Designing a minibinder against an anti-sigma factor kinase

The site on this anti-sigma regulatory factor, a Ser/Thr protein kinase from Sedimentibacter, posed a mixed chemical problem. Oily side chains needed covering, yet beside them lay a glutamate, an asparagine and a glycine-rich loop whose polar groups would need partners once shielded from water.

Target sequence: MTENFLKRYSFNIAANDFINAGKASSAIKGNLKSMGINAHIVRRIAIISYEAEINIVIHSLGGQLHCDLYHDRIVITSNDVGPGINDIEMAMTEGFSTAPESVRELGFGAGMGLPNMKKYSDDFKITSGSNGTEIVITIFL

Starting binder, 66 residues: MSLIDRAEKFAESMIKEGEQYKILAKKVKEAREFPSTRIFSNPELLKKLLKALGISDDEIKKLLSQ

Folding the sequences together gives this model.
């Protein structure tokens, strides 16, 4: 496994830092482009990493975003500290709002981005609990 | 007119008035590039961005009430 590893890009993402939101995703996109990664792959990674970054900003107390490059794949990992996702299966349903009306007024029900992340991934794994959420996404090269 | 279009026009009309409007214009460009408008499709999230940039409450109210 590690003999196929090429590079890791890592970013700390601060909660509620709307000014800097998107900078980590932009850096990942730029780094992968400069390494000659196929444009369609770079676009999928950019979408996935942006959704993951915004989730950390909006729905957590802060976290980290990682992009691991291997010979045959790219793995995006996000880890946050926060309340977690109450109903992952419902949150994965595109067009479904899982939030009470009061939470929807705050934008939580419409803004998780999980369906978009899964749509653009080759493998999507999510673990969430009362202490935080981890998302691990794989895109094969 | 969509919220992201309103934010873009506002930032462009104010571009000479301060750095915060140049930053907002850059944020709009980034949002369009990532085909994800989550902050710019939710008025409460956009309000948080505008306040963080130091844009006045009066300007924020005018932008969001269009």
């Amino acid at each position: 496994m590690t003999e196929n590893f090429l590079k890791r890009y890592s970013f700390n993402i601060a909660a509620n830092d709307f000014i800097n939101a998107g900078k980590a995703s932009s850096a990942i996109k730029g780094n992968l482009k400069s390494m000659g990664i196929n444009a369609h792959i770079v676009r999928r990674i950019a979408i996935i990493s942006y959704e993951a970054e915004i989730n950390i900003v909006i729905h957590s107390l802060g976290g980290q975003l990682h992009c691991d490059l291997y010979h045959d794949r790219i793995v995006i990992t996000s880890n946050d500290v926060g309340p977690g996702i109450n109903d992952i299966e419902m949150a994965m349903t595109e067009g479904f709002s899982t939030a009470p009306e009061s939470v929807r007024e705050l934008g939580f029900g419409a803004g998780m981005g999980l369906p978009n992340m899964k749509k653009y991934s080759d493998d999507f794994k999510i673990t969430s609990g009362s202490n935080g959420t981890e998302i691990v996404i794989t895109i094969f090269l | 007119m969509s919220l992201i279009d309103r934010a873009e026009k506002f930032a462009e009309s104010m571009i000479k008035e301060g750095e915060q409007y140049k930053i907002l214009a850059k944020k709009v460009k980034e949002a369009r590039e990532f085909p994800s408008t989550r902050i710019f499709s939710n008025p409460e999230l956009l309000k948080k961005l505008l306040k963080a940039l130091g844009i006045s409450d009066d300007e924020i109210k005018k932008l969001l009430s269009q």

The structures were models, and every gain, loss or preservation of binding was assessed by computation rather than experiment.

At the start, binder I39, L45, K48 and L49 surrounded target F18, while binder K27, A52 and L53 met target I19. Binder residues 34 to 38 lay along the target helix carrying Y50 and E51. A script chose the mutations, always applying them to the best binder so far, the current lead.

Step 1 combined I39->R, E44->R, L45->Q and L49->V. I39, L45 and L49 had all packed against target F18, the first two also reaching I54 and I58 respectively; E44 had no steady contact. Predicted affinity fell sharply, and no reliable complex emerged. Putting charged and polar groups into an oily cluster probably hurt, though no single mutation could be blamed.

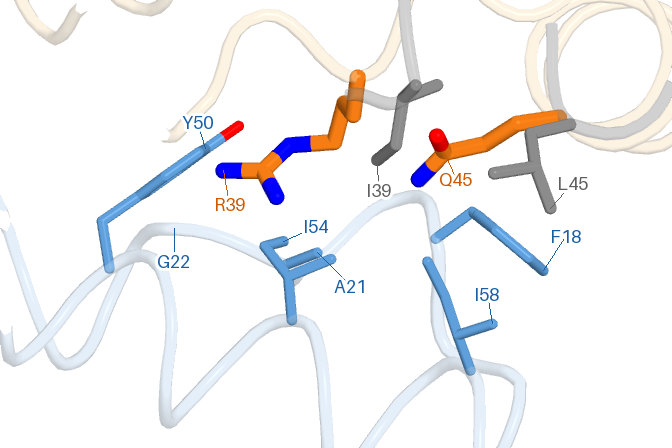
I39->R and L45->Q near target F18, I54 and I58, with the variant overlaid on the earlier pose (old side chains gray, new ones orange, target residues blue). Each close-up shows one of several predicted models, with close polar atoms joined by dashes; some don't hold up in repeat predictions, and the text doesn't count them.

Step 2 made S36->D, replacing a loop serine that packed on target Y50 and hydrogen-bonded to E51. Predicted binding was much stronger, and this became the current lead. D36 packed against both residues, but placed its negative charge near that of E51, while binder R38 lost its salt bridge to E51. Meanwhile binder E30 gained a hydrogen bond to target Y50, and the backbone of binder F34 gained one to target R43. A favorable shift of this whole stretch may have outweighed the repulsion.

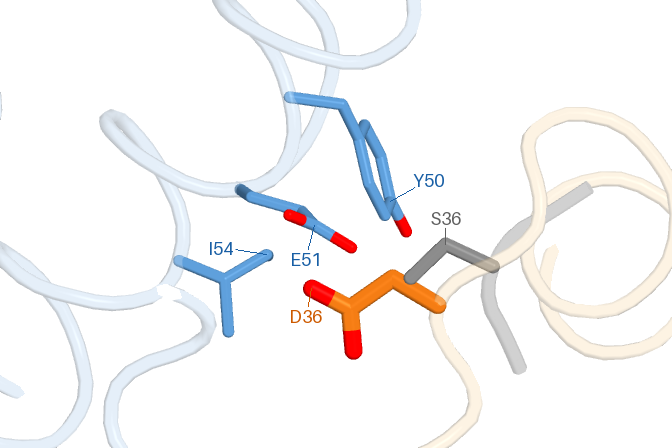
S36->D beside target Y50, E51 and I54.

Step 3 tried F34->N. The ring had rested on target S25, A46 and Y50. The variant came out far behind in the prediction, with no trustworthy pose. Asparagine covers much less surface, which apparently mattered in this version of the binder.

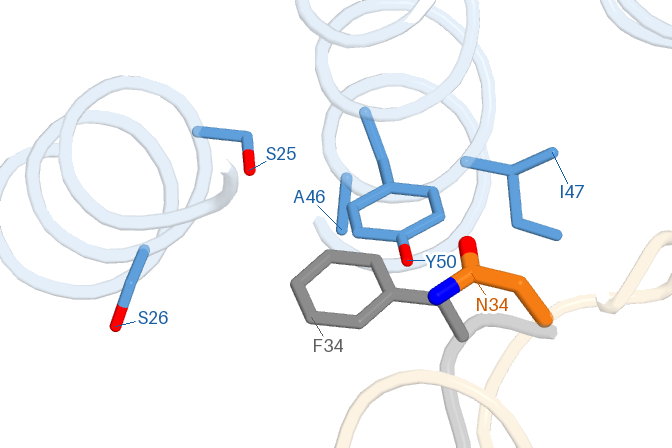
F34->N near target S25, A46 and Y50.

Step 4 introduced D58->E at a position with no steady target contact. Predicted affinity was essentially unchanged. The glutamate made no contact either, as might be expected when the same charge is kept away from the interface.

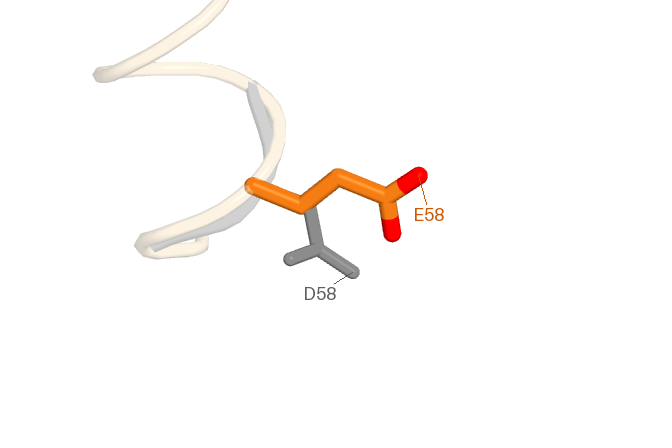
D58->E, with no target residue close enough to draw.

Step 5 was L45->I, at a leucine lying against target F18 and I58. Predicted affinity decreased greatly. Isoleucine kept both partners, although binder E30 lost its contacts with target Y50. The local contacts did not explain the loss; perhaps isoleucine, which branches next to the backbone, suited this helix less well.

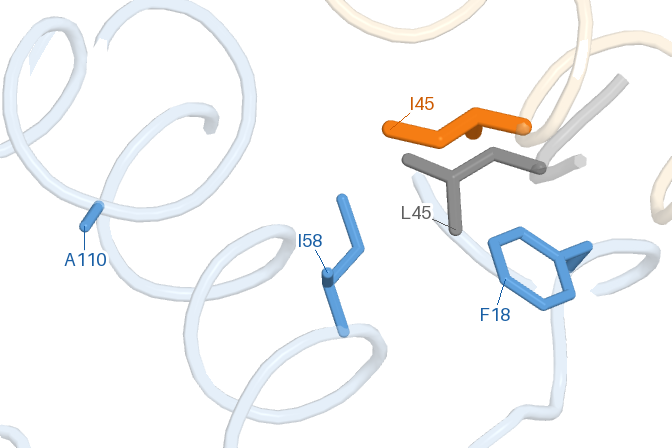
L45->I among target F18, I58 and A110.

Step 6 joined E19->D, I23->E, F34->N and P35->G. Binder E19 and I23 had no steady contacts, F34 lay on target S25, A46 and Y50, and P35 grazed target R43 and E51. Predicted affinity increased, and all four were carried forward in the current lead. D19 made no steady contact, E23 brushed target I19, N34 packed on Y50, and G35 just reached E51. Since F34->N alone had been so costly, its effect evidently depended on the accompanying mutations. Glycine may have let the loop settle around the smaller residue, but that was never tested separately.

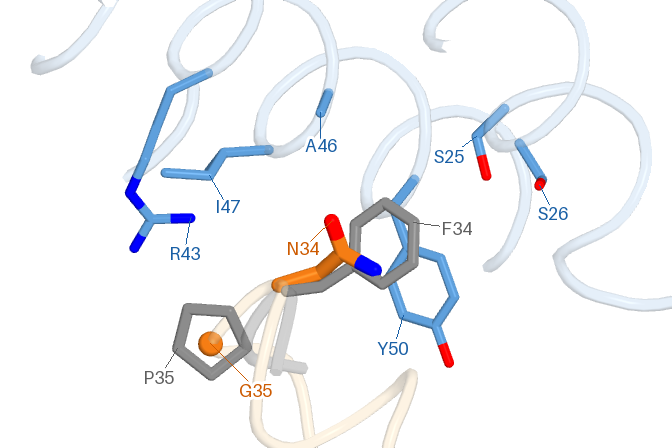
F34->N and P35->G near target R43, A46, I47 and Y50.

Step 7 repeated D58->E on this new background, where the aspartate still had no target partner. The prediction again stayed level. E58 also remained out of contact, the likely reason it mattered so little.

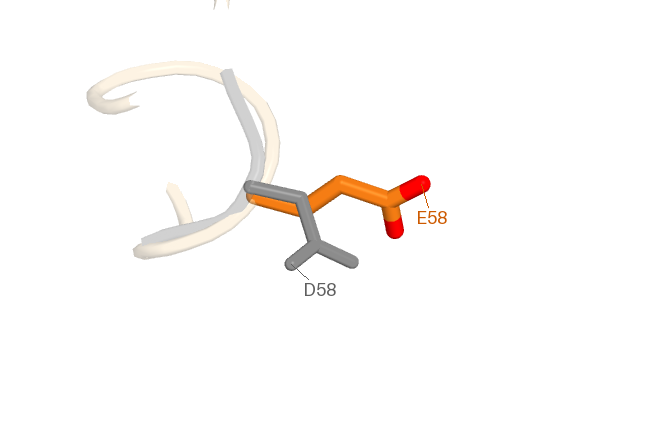
D58->E, with no target residue within drawing range.

Step 8 brought together F10->L, E30->A, N34->H and D36->S. F10 had no steady contact, E30 skimmed target A21, G22 and Y50, N34 packed on Y50, and D36 touched Y50 and E51. Predicted binding was far weaker. H34 hydrogen-bonded to the backbone of target A46, and both S36 and binder R38 regained their former interactions with target E51. However, R38 lost its packing on target I58, and binder L45 left target F18. Undoing step 2 plausibly contributed, though the four effects could not be separated.

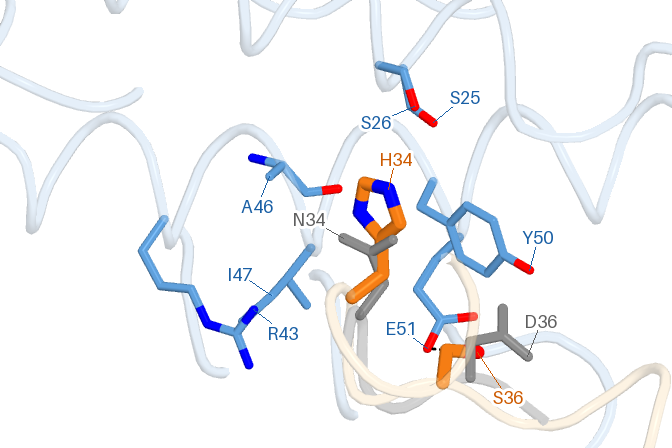
N34->H and D36->S near target A46, Y50 and E51.

Step 9 tested A52->S, where alanine sat against target I19. Predicted affinity held about steady, and the current lead was retained. Serine preserved the contact, presumably because it is only a little larger.

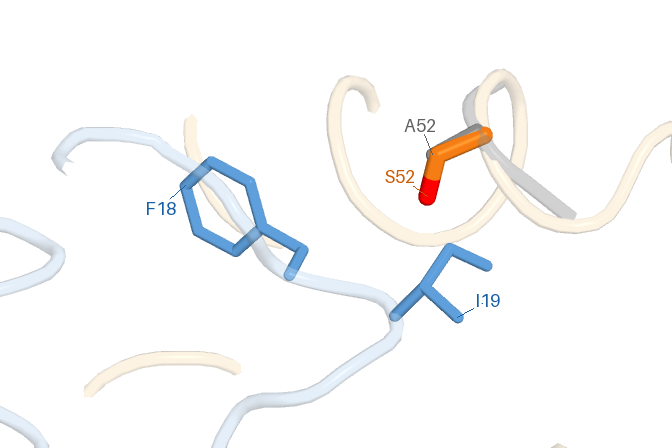
A52->S beside target F18 and I19.

Step 10 changed the same alanine facing target I19, this time with A52->V. Predicted affinity dropped steeply, and the complex could not be modelled with confidence. Given that serine was tolerated, limited room for a branched side chain seemed the likeliest cause.

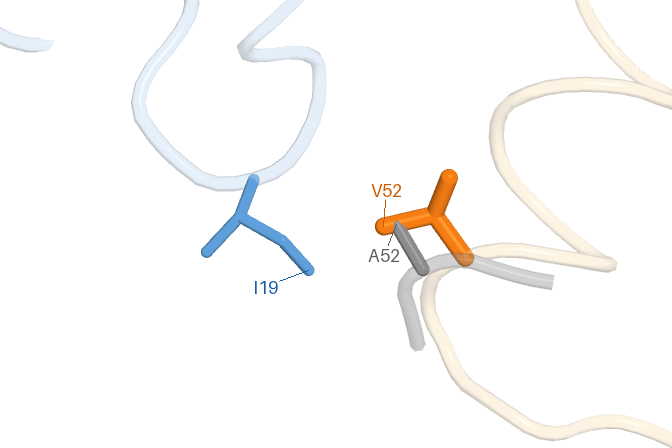
A52->V next to target I19.

Step 11 applied L49->R to a leucine packed on target F18. This design finished well behind in the prediction and lacked a dependable pose. Arginine probably spoiled a close nonpolar fit by bringing extra length and a charge that is costly to bury.

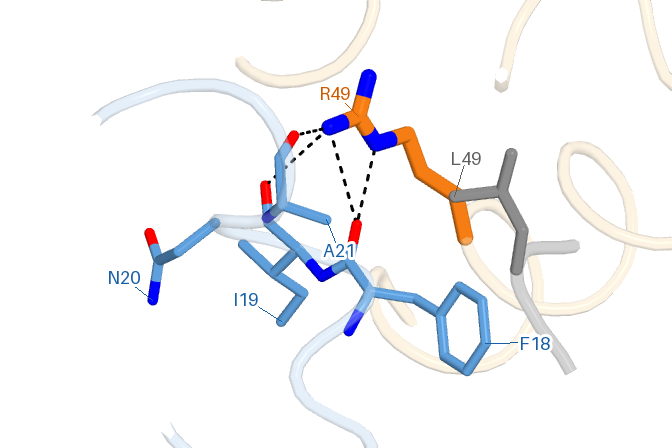
L49->R near target F18, I19, N20 and A21.

Step 12 comprised E23->F, E30->L, D36->H and R38->Q. E23 and E30 touched the target only lightly, and D36 lay against target Y50 and E51. R38 hydrogen-bonded to target N55 and the backbone of E51, G111 and M112, and packed on I54, I58 and the glycine-rich loop. Predicted binding weakened drastically, leaving no credible pose. The main suspect was R38->Q, since glutamine lacks arginine's reach and many hydrogen-bond donors, but it was not isolated.

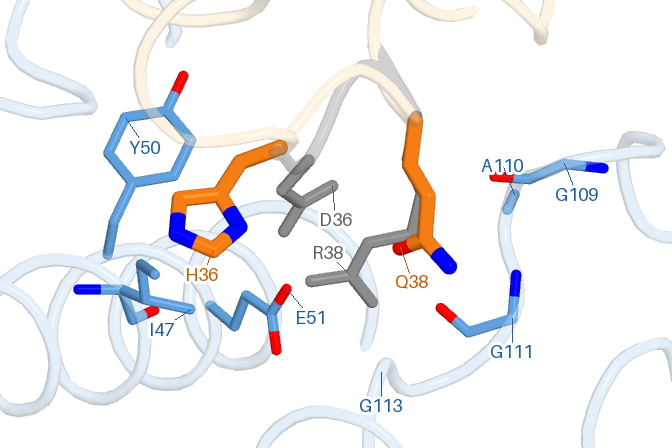
R38->Q and D36->H near target Y50, E51 and G111, with the variant overlaid on the earlier pose.

Step 13 grouped E30->Y, A31->L, N34->Y and A52->G. The first three positions all contacted target Y50, two of them only faintly, and A52 packed on target I19. Predicted affinity fell a long way, and the binder could not be placed reliably. Three larger neighbors may have crowded one another, or glycine may have loosened its helix.

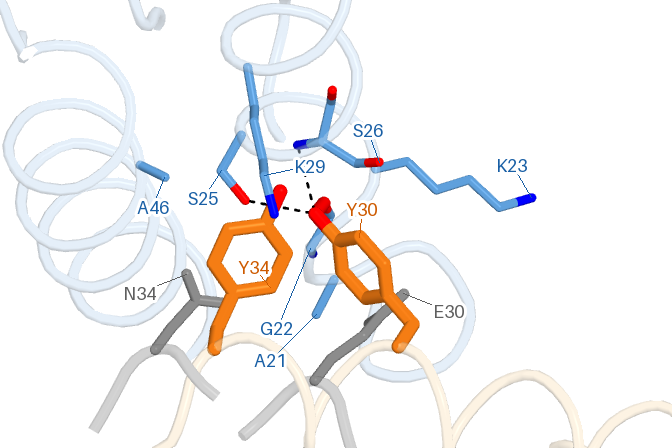
N34->Y and E30->Y near target G22, S25, K29 and A46.

Step 14 made L49->I, at the leucine resting on target F18. A large decrease in predicted affinity followed. I49 still touched F18, and binder D36 and T37 even gained hydrogen bonds to target Y50 and E51 respectively, though binder R38 lost its packing on target I58. As at position 45, leucine's particular shape seemed to matter, in a way the contacts did not make clear.

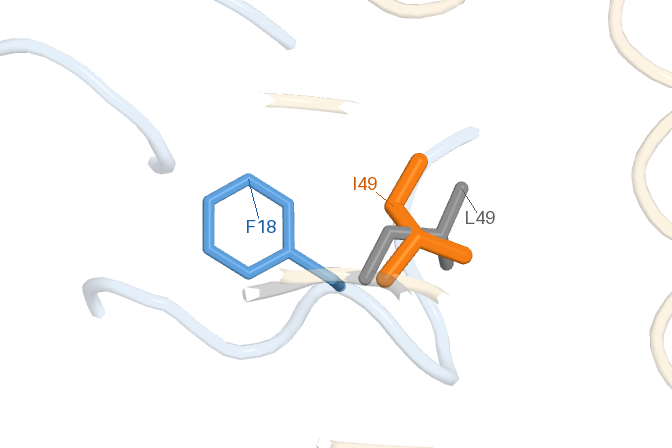
L49->I against target F18.

Step 15 examined E33->Q, at a glutamate that only grazed target R43. Predicted binding was about as strong as before. Glutamine kept the same faint contact, suggesting that the charge had contributed little.

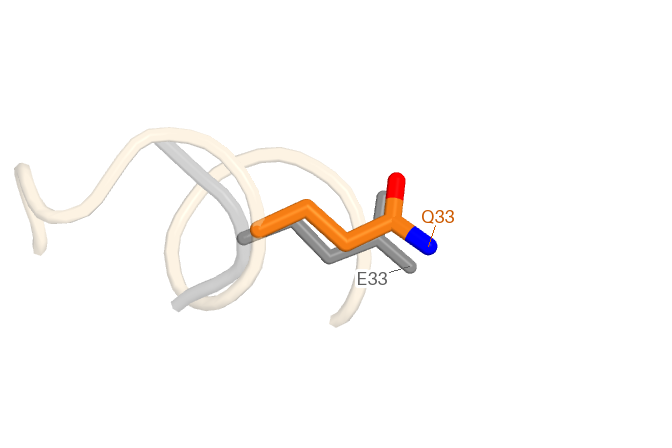
E33->Q, with no target residue near enough to show.

Step 16 introduced N34->E, where asparagine packed on target Y50. The variant came out roughly even in the prediction and was not adopted. E34 kept that packing, reached target A46 and formed a salt bridge with target K29. The cost of stripping water from the charges may have offset their attraction.

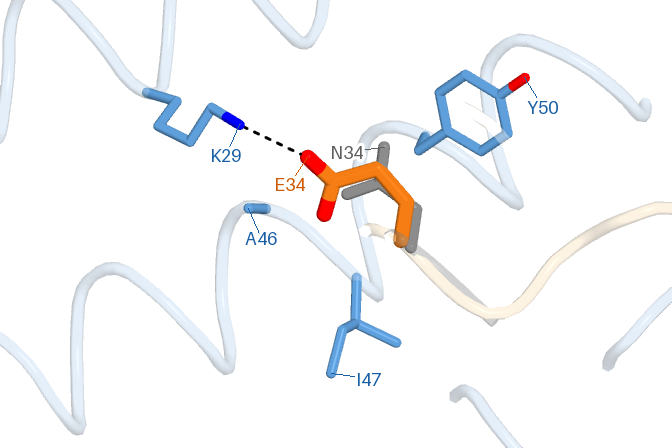
N34->E near target K29, A46 and Y50.

The best design was therefore the one from step 6, carrying E19->D, I23->E, F34->N, P35->G and S36->D. Its interface was modelled with confidence, and its predicted binding was much stronger than that of the starting binder.

Final binder: MSLIDRAEKFAESMIKEGDQYKELAKKVKEARENGDTRIFSNPELLKKLLKALGISDDEIKKLLSQ

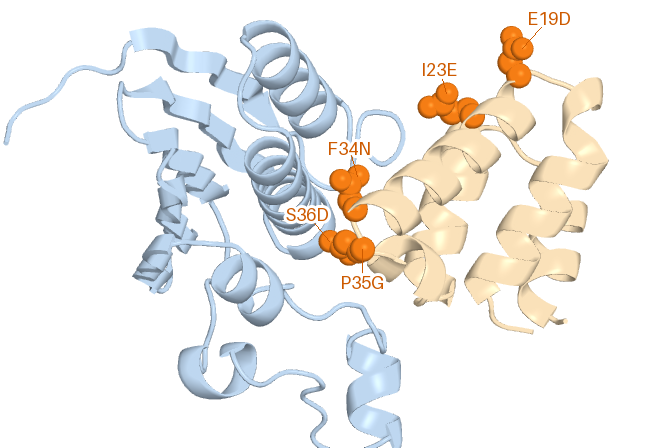
The final complex, with the target pale blue, the binder pale orange and side chains that differ from the start as orange spheres.

Overall, the predictions favored a close nonpolar fit around target F18 and I19, supplied by binder I39, L45, L49, A52 and L53. They preferred leucine at 45 and 49 and a small alanine or serine at 52. Binder K27 and R38 provided long, positively charged side chains that hydrogen-bonded to the target's backbone, although neither was tested alone. Beside target Y50 and E51, aspartate beat serine at binder position 36, and asparagine or glutamate served at 34 once the other step 6 mutations were present. The changes to avoid were isoleucine at 45 or 49, arginine at 49, valine at 52, and removing the ring at 34 on its own. Extra hydrogen bonds or salt bridges did not by themselves ensure higher predicted affinity.